# A nanobody on the helix and strands of a deaminase

The surface this nanobody covers belongs to a CMP/dCMP-type deaminase domain-containing protein, and it draws on both ends of the target sequence. The beginning supplies a short strand and one face of a helix, while the far end adds strands and a connecting loop rich in hydrophobic side chains.

Target sequence: MAHELTTDEQQLISYAEKAIIRFNTIRQNHGGIDTLYSFILSDSGKIYDGACFEPSIQQATICGERHAIANLILQESYSARIRSILVADPVPSVQNVSTTPCGTCRHIIHQFSTPEATVLCMQYMRQGTTWVFPRIDTYLIKDLYPYPYTPNEHLWD

Starting nanobody: EVQLVESGGGVVQPGRSLRLSCAASGFTIKSYYMHWVRQAPGKGLEWIGNIFFAGSALYNPSLKSLVTISRDDSTNTLYLQMNSLRAEDTAIYYCARASYITIGGRLYLYFASWGKGTLVTVSS

Structure prediction before any mutation:
């Protein structure tokens, strides 16, 4: 179905562009490379950042989505709900398909959202000392995770 | 009402520079991806580039060294700086506001709003 971006989704995209430039400028100044980021617009109207963290022990890896959700929960509690989440993937050139959340992240996004929460999957590229954002693919969480695993109805698992 | 009005065109000598303006009304330009396109006589539309919400810009690779797109949010105005103009840069230059449409889970850009254009003629 054709769907125009909401004001909230435009706000989230604008925030993500600025944050990516800011974070990657810092990382570039310290010899770092571009990474995957996630940004959550909560029902409260606040936005929470996440970045992929890949330590030398792979079991300790934290995806950007889980990082952003952890920040959301820390600040707003387990009653928090995701209105929109943006996943930003650095690419060397525009790809025909944007990176979508992995299965684990689809579950966690679904757990803290309504079925109509939007997932914006952005490609971004380095251009000189700044970054450009040539492509975004949009999904509803219910379409990415249509038959959710619901092993527990309690808040404390 | 959404309006886009280009200005700054005219006759200019090869090798010179020219700055085009696009005055926007009825909307806030930083809330949309804004684009420049041109149409040379007898040719199809050629995309020049766009500006993102954060102010970075992406350009047609064939024009990248010759053009700069910028935006003044306080005056709601988009700019196109063109340098080292050549006869082949003779064209009508348009600014356009992109809208987004999602089809099958993909976000597509389409240009729902265009200006009337401003003619640039590069002639000695």
């Amino acid at each position: 179905m054709a769907h125009e971006l909401t004001t909230d989704e435009q706000q989230l995209i604008s925030y993500a562009e600025k944050a990516i430039i800011r974070f990657n400028t810092i990382r570039q100044n310290h010899g770092g490379i571009d990474t995957l980021y996630s940004f959550i617009l909560s029902d409260s109207g606040k936005i929470y950042d996440g970045a992929c963290f890949e330590p030398s022990i792979q079991q300790a890896t934290i995806c950007g989505e889980r990082h952003a959700i952890a920040n959301l929960i820390l600040q707003e509690s387990y009653s928090a709900r995701i209105r929109s989440i943006l996943v930003a993937d650095p690419v060397p050139s525009v790809q025909n398909v944007s990176t979508t959340p992995c299965g684990t992240c689809r579950h966690i996004i679904h757990q803290f959202s309504t079925p109509e929460a939007t997932v914006l999957c952005m490609q971004y590229m380095r251009q000189g000392t700044t970054w450009v954002f040539p492509r975004i693919d949009t999904y509803l969480i219910k379409d990415l995770y249509p038959y959710p695993y619901t092993p527990n109805e309690h808040l404390w698992d | 009402e959404v309006q886009l009005v280009e200005s700054g065109g005219g006759v200019v000598q090869p090798g010179r520079s020219l700055r085009l303006s696009c005055a926007a009304s009825g909307f806030t330009i930083k809330s949309y991806y804004m684009h420049w396109v041109r149409q040379a006589p007898g040719k199809g539309l050629e995309w020049i580039g766009n500006i993102f919400f954060a102010g970075s810009a992406l350009y047609n690779p064939s024009l990248k060294s010759l053009v700069t797109i910028s935006r003044d949010d306080s005056t709601n105005t988009l700019y196109l700086q063109m340098n080292s103009l050549r006869a082949e840069d003779t064209a009508i230059y348009y600014c356009a506001r992109a809208s987004y449409i999602t089809i099958g889970g993909r976000l597509y850009l389409y240009f729902a709003s265009w200006g009337k254009g401003t003619l640039v003629t590069v002639s000695s």

Residues are numbered sequentially along each chain, with no antibody numbering scheme. In the starting complex, the binder's CDR1 and CDR2 loops meet the helix around target E17, and CDR2 also reaches target Q127 and the stretch from W131 to P134. CDR3 lies against the target's first strand and its R135 to T138 segment.

Each candidate adds mutations to the template, meaning the best design so far, and is compared with it. All structures and outcomes here are computed predictions about the interface, not measurements.

## CDR2 on the helix, with CDR3 alongside

The first candidate, F53R/T102Y, is predicted to bind far more weakly than the starting template. In the template, binder F53 in CDR2 rests on target I13, S14 and E17, and its backbone hydrogen bonds to E17. Binder T102 in CDR3 pairs its backbone with that of target H3. The candidate has no reliable modelled placement, so its contacts are unknown. A charge at 53 or extra bulk at 102 could be responsible.

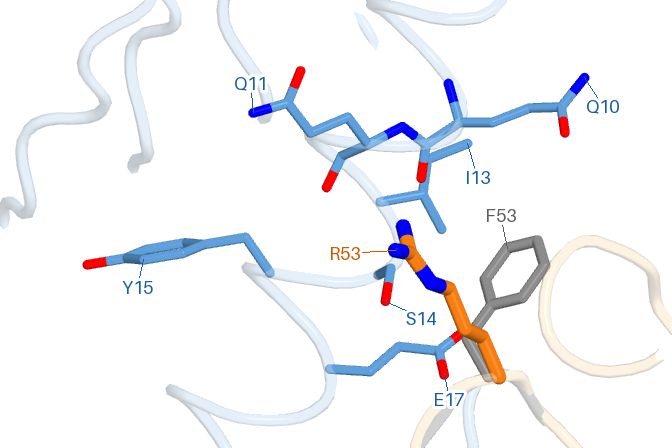
F53R laid onto the template's pose near target I13, S14 and E17, with the old side chain in gray, the new one in orange and target residues in blue. Dashes in these pictures mark polar contacts in a single prediction; only those that persist from model to model count as bonds in the text.

F53E/L107M is also expected to reduce affinity sharply, and again the docking is uncertain. Glutamate would put a negative charge near target E17, which may be unfavorable. However, methionine simultaneously replaces a CDR3 leucine that nestles against target L5 and I136, so neither mutation can take the blame alone.

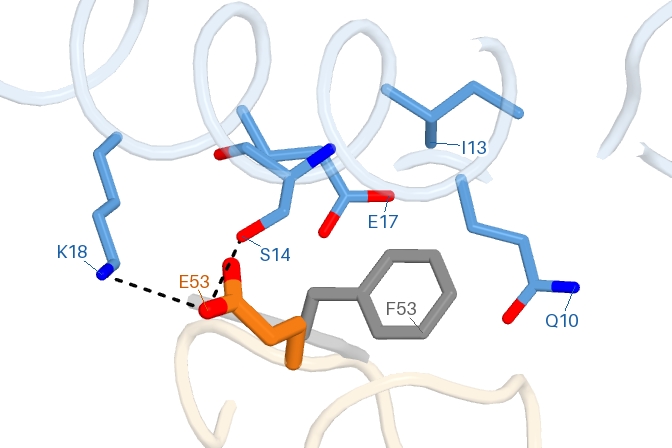
F53E beside target I13, S14, E17 and K18.

With F53L/T102I, predicted binding is much weaker too. Leucine keeps binder position 53 hydrophobic but gives up the flat ring lying on the helix, while isoleucine removes the hydroxyl at 102, beside target H3. No dependable complex emerges to separate these effects, and the starting design remains the template.

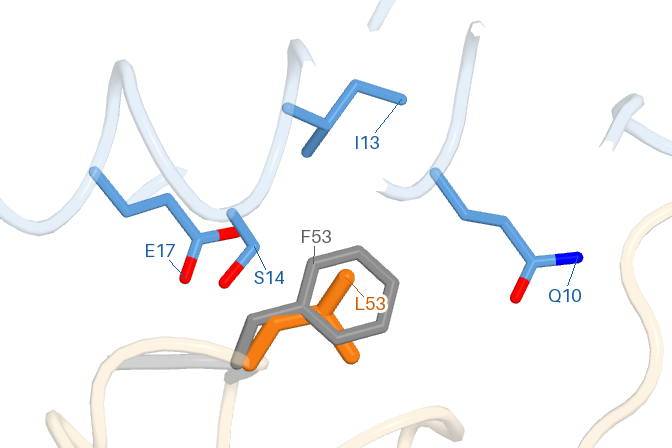
F53L beside target Q10, I13, S14 and E17.

## CDR3 at the target's first strand

Y100L is predicted to bind more tightly. The binder's tyrosine leans on target L5, and leucine keeps that contact while adding a hydrogen bond between their backbones. Next door, binder I101 gains contact with target H3 and E4, although binder F52 loses contact with target P134. The smaller side chain plausibly lets CDR3 settle closer to the strand, showing how a side-chain swap can alter backbone bonding. Y100L joins the template.

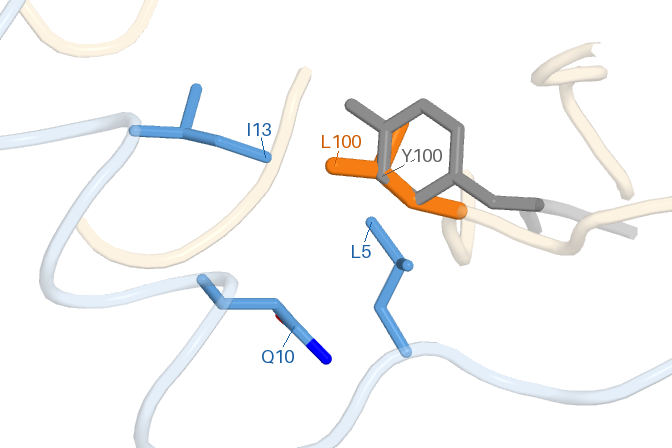
Y100L with target L5, Q10 and I13.

## CDR2 beside the far strands

L58H is predicted to destabilize the complex severely. Binder L58 only grazes target Q127, V132 and P134, yet with histidine there the nanobody cannot be placed with confidence. A polar ring may suit the nonpolar valine and proline poorly, but such light contacts hardly explain so large an effect.

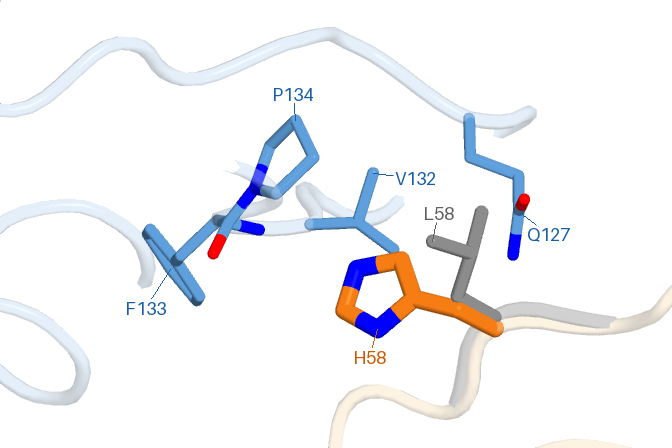
L58H laid onto the template's pose, with target Q127, V132, F133 and P134.

One residue earlier, A57T is expected to reduce affinity. Both alanine and threonine hydrogen bond to target Q127 through the binder's backbone, so the contacts do not account for the loss. The larger, branched side chain adds no interaction and may fit the loop less comfortably.

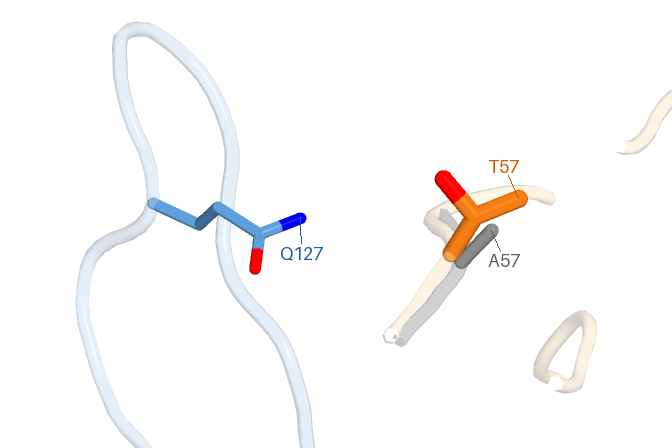
A57T next to target Q127.

Predicted binding is far weaker for L58G. Glycine removes the side chain that brushes target Q127, V132 and P134, leaving no trustworthy binding arrangement. Since histidine and glycine both fare badly, leucine may provide nonpolar bulk that helps hold CDR2 in shape.

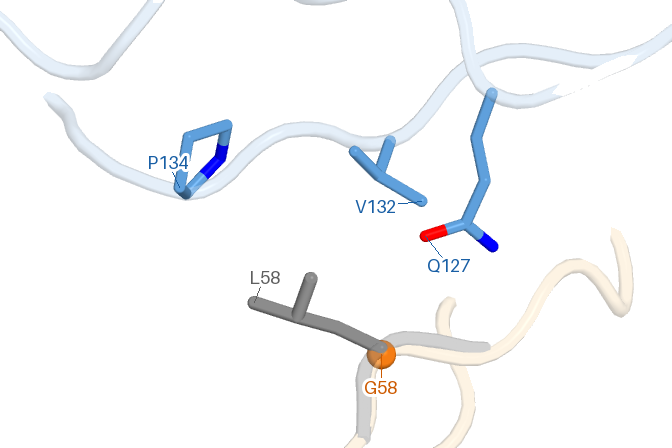
L58G laid onto the template's pose, with target Q127, V132 and P134.

## CDR1 and CDR2 around the helix

Y33S/L58N is predicted to be very harmful. Binder Y33 in CDR1 hydrogen bonds to target E17, a reach that serine is probably too short to make. Asparagine, meanwhile, puts a polar group in place of the lightly touching binder L58. The candidate's position on the target is unresolved, and this pair alone cannot show how much each mutation contributes.

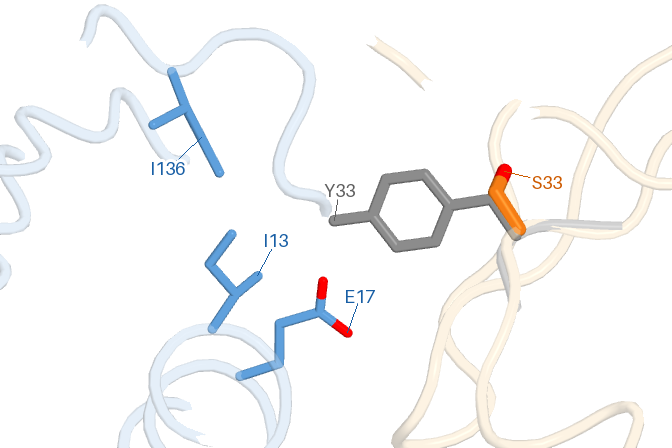
Y33S laid onto the template's pose, with target I13, E17 and I136.

F53Y, on its own, is predicted to bind much more weakly. Tyrosine adds just a hydroxyl to the binder ring that sits against target I13, S14 and E17, yet no convincing complex results. That spot may lack room for the hydroxyl or a partner to bond with it. A close preference for phenylalanine would also fit the arginine, glutamate and leucine candidates, though each carries another mutation. The template still differs from the start only by Y100L.

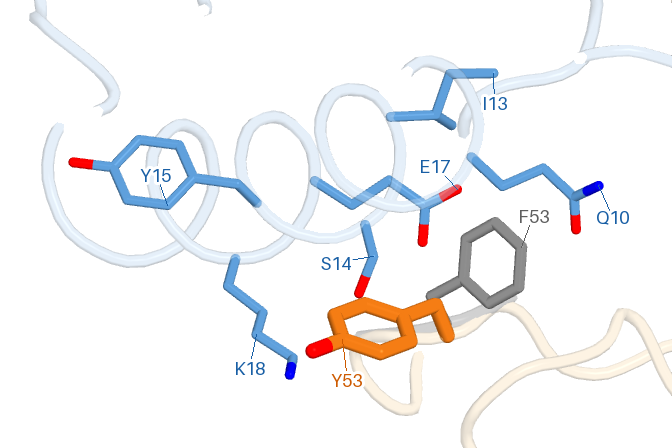
F53Y laid onto the template's pose, with target residues including I13, S14 and E17.

## The interface rim and CDR3

K30S/G104D is expected to enhance affinity. Binder position 30, in CDR1, makes no lasting target contact as either lysine or serine. Binder G104 in CDR3 has none either, but aspartate there hydrogen bonds to the backbone of target M1 through both its backbone and its side chain.

Nearby, binder T102 gains a side-chain hydrogen bond to the backbone of target H3 and packs against target L5 and T138, while binder I101 loses its contact with H3. These shifts suggest a role for G104D, but neither mutation is tested alone. Both are carried forward.

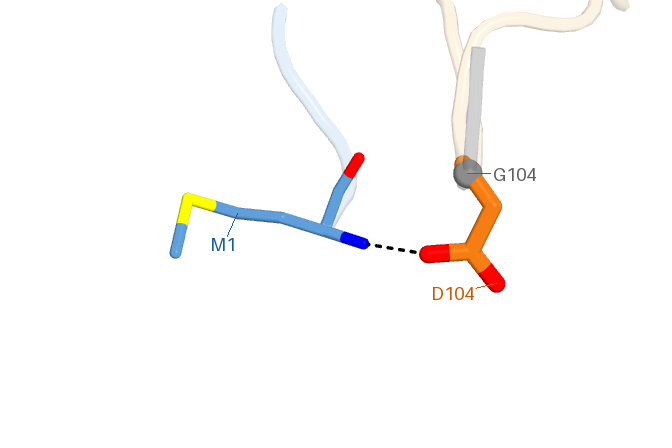
G104D beside target M1.

F111L is predicted to stabilize the complex and also enters the template. Neither phenylalanine nor leucine at this position near the base of CDR3 touches the target consistently, so the contacts offer no explanation. An indirect effect on how the loop sits against the nanobody's body is one possibility.

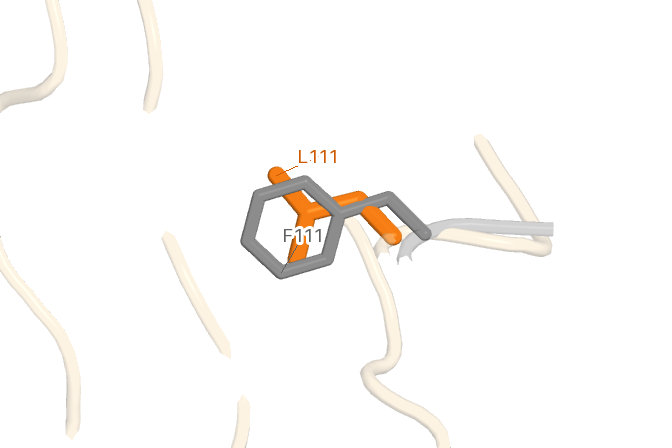
F111L, with no target residue close enough to be drawn.

With T102V, predicted binding is stronger. Valine has nearly the shape of threonine, with a methyl replacing the hydroxyl. It keeps the backbone pairing with target H3 and now packs against that residue, giving up threonine's side-chain hydrogen bond to H3 and its packing on target L5 and T138. Burying a hydroxyl means stripping water from it, and the lost bond may not have repaid that cost. The template takes V102.

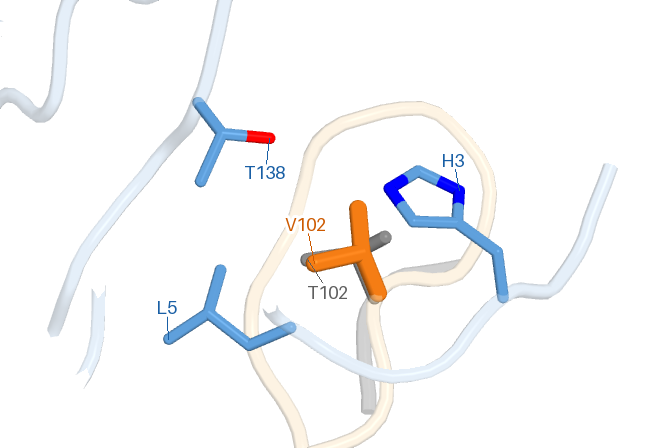
T102V among target H3, L5 and T138.

## CDR1 at the helix glutamate

Y33S alone is expected to reduce affinity greatly. In the current template, binder Y33 both hydrogen bonds to target E17 and lies against it, whereas the serine version has no reliable placement. Serine retains a hydroxyl, so the ring's reach and packing surface are probably what matter. This mutation could have been enough to undermine Y33S/L58N, which leaves the effect of asparagine there unknown.

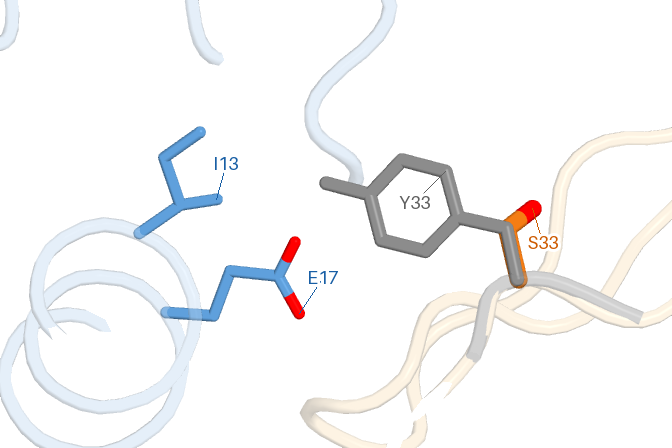
Y33S laid onto the template's pose, with target I13 and E17.

## CDR3 between the strands

R106G is predicted to bind far more weakly. Binder R106 sits close to target R135, a pairing of positive charges that looks unfavorable, but the two also pack together. Glycine removes the packing along with the charge and only skims target I136 and D137. The arginine's contact may outweigh the repulsion, or glycine may make the loop too flexible. The template keeps R106.

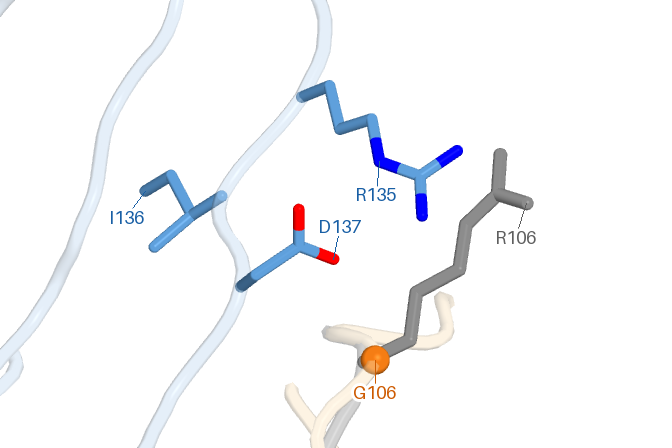
R106G with target R135, I136 and D137.

V102N is predicted to be harmful and is not carried forward. Asparagine preserves the backbone bond and packing with target H3 and adds a hydrogen bond to target T138, which binder L107 now touches too. However, binder L100 loses its backbone bond to target L5 and its contact with target Q10, and binder I101 no longer rests on target E4. The new polar contact seems to come at the expense of the loop's fit along the first strand.

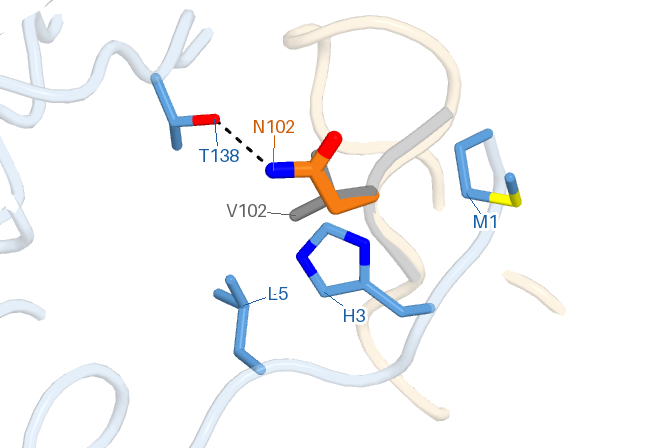
V102N with target M1, H3, L5 and T138.

## The whole interface

The best design overall is K30S/Y100L/T102V/G104D/F111L, which is predicted to bind far more tightly than the start and has a confidently modelled interface.

Its sequence: EVQLVESGGGVVQPGRSLRLSCAASGFTISSYYMHWVRQAPGKGLEWIGNIFFAGSALYNPSLKSLVTISRDDSTNTLYLQMNSLRAEDTAIYYCARASLIVIDGRLYLYLASWGKGTLVTVSS

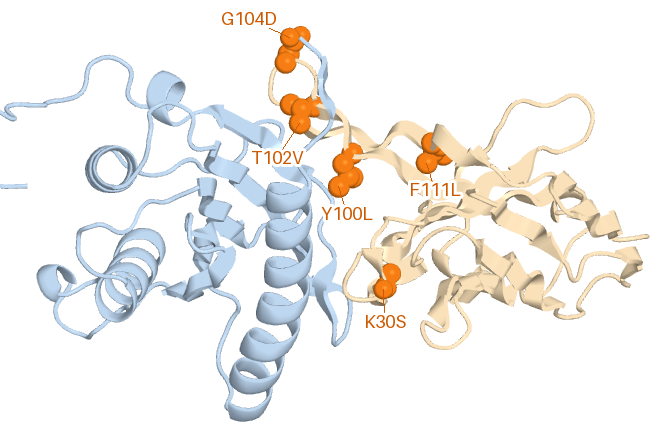
The whole final complex, with the target in pale blue, the binder in pale orange and side chains that differ from the start as orange spheres.

On the target's helix, the predictions favor specific aromatic side chains: tyrosine at binder position 33 to bond with target E17, and phenylalanine at 53 to cover target I13, S14 and E17. The backbones of binder F53 and A54 also hold E17. Toward the far strands, binder F52 covers target V132 and F133, while binder S56 and A57 hydrogen bond to target W131 and Q127, respectively. Small alanine is preferred to threonine at 57, and leucine is favored at 58, where it touches target V132 in the best design.

In CDR3, the predictions favor backbone pairing, which links binder L100, V102, D104, G105 and L107 to target L5, H3, M1, T138 and I136, respectively. Aliphatic side chains suit positions 100 and 102, and arginine is worth keeping at 106 despite the neighboring charge. Leucine is favored at 111, away from the target, and D104 is supported in combination with S30.

The changes to avoid, by these predictions, are shortening binder Y33, replacing F53 even with tyrosine, putting histidine at 58 or glycine at 58 or 106, and gaining a polar contact at 102 at the cost of the backbone pairing nearby.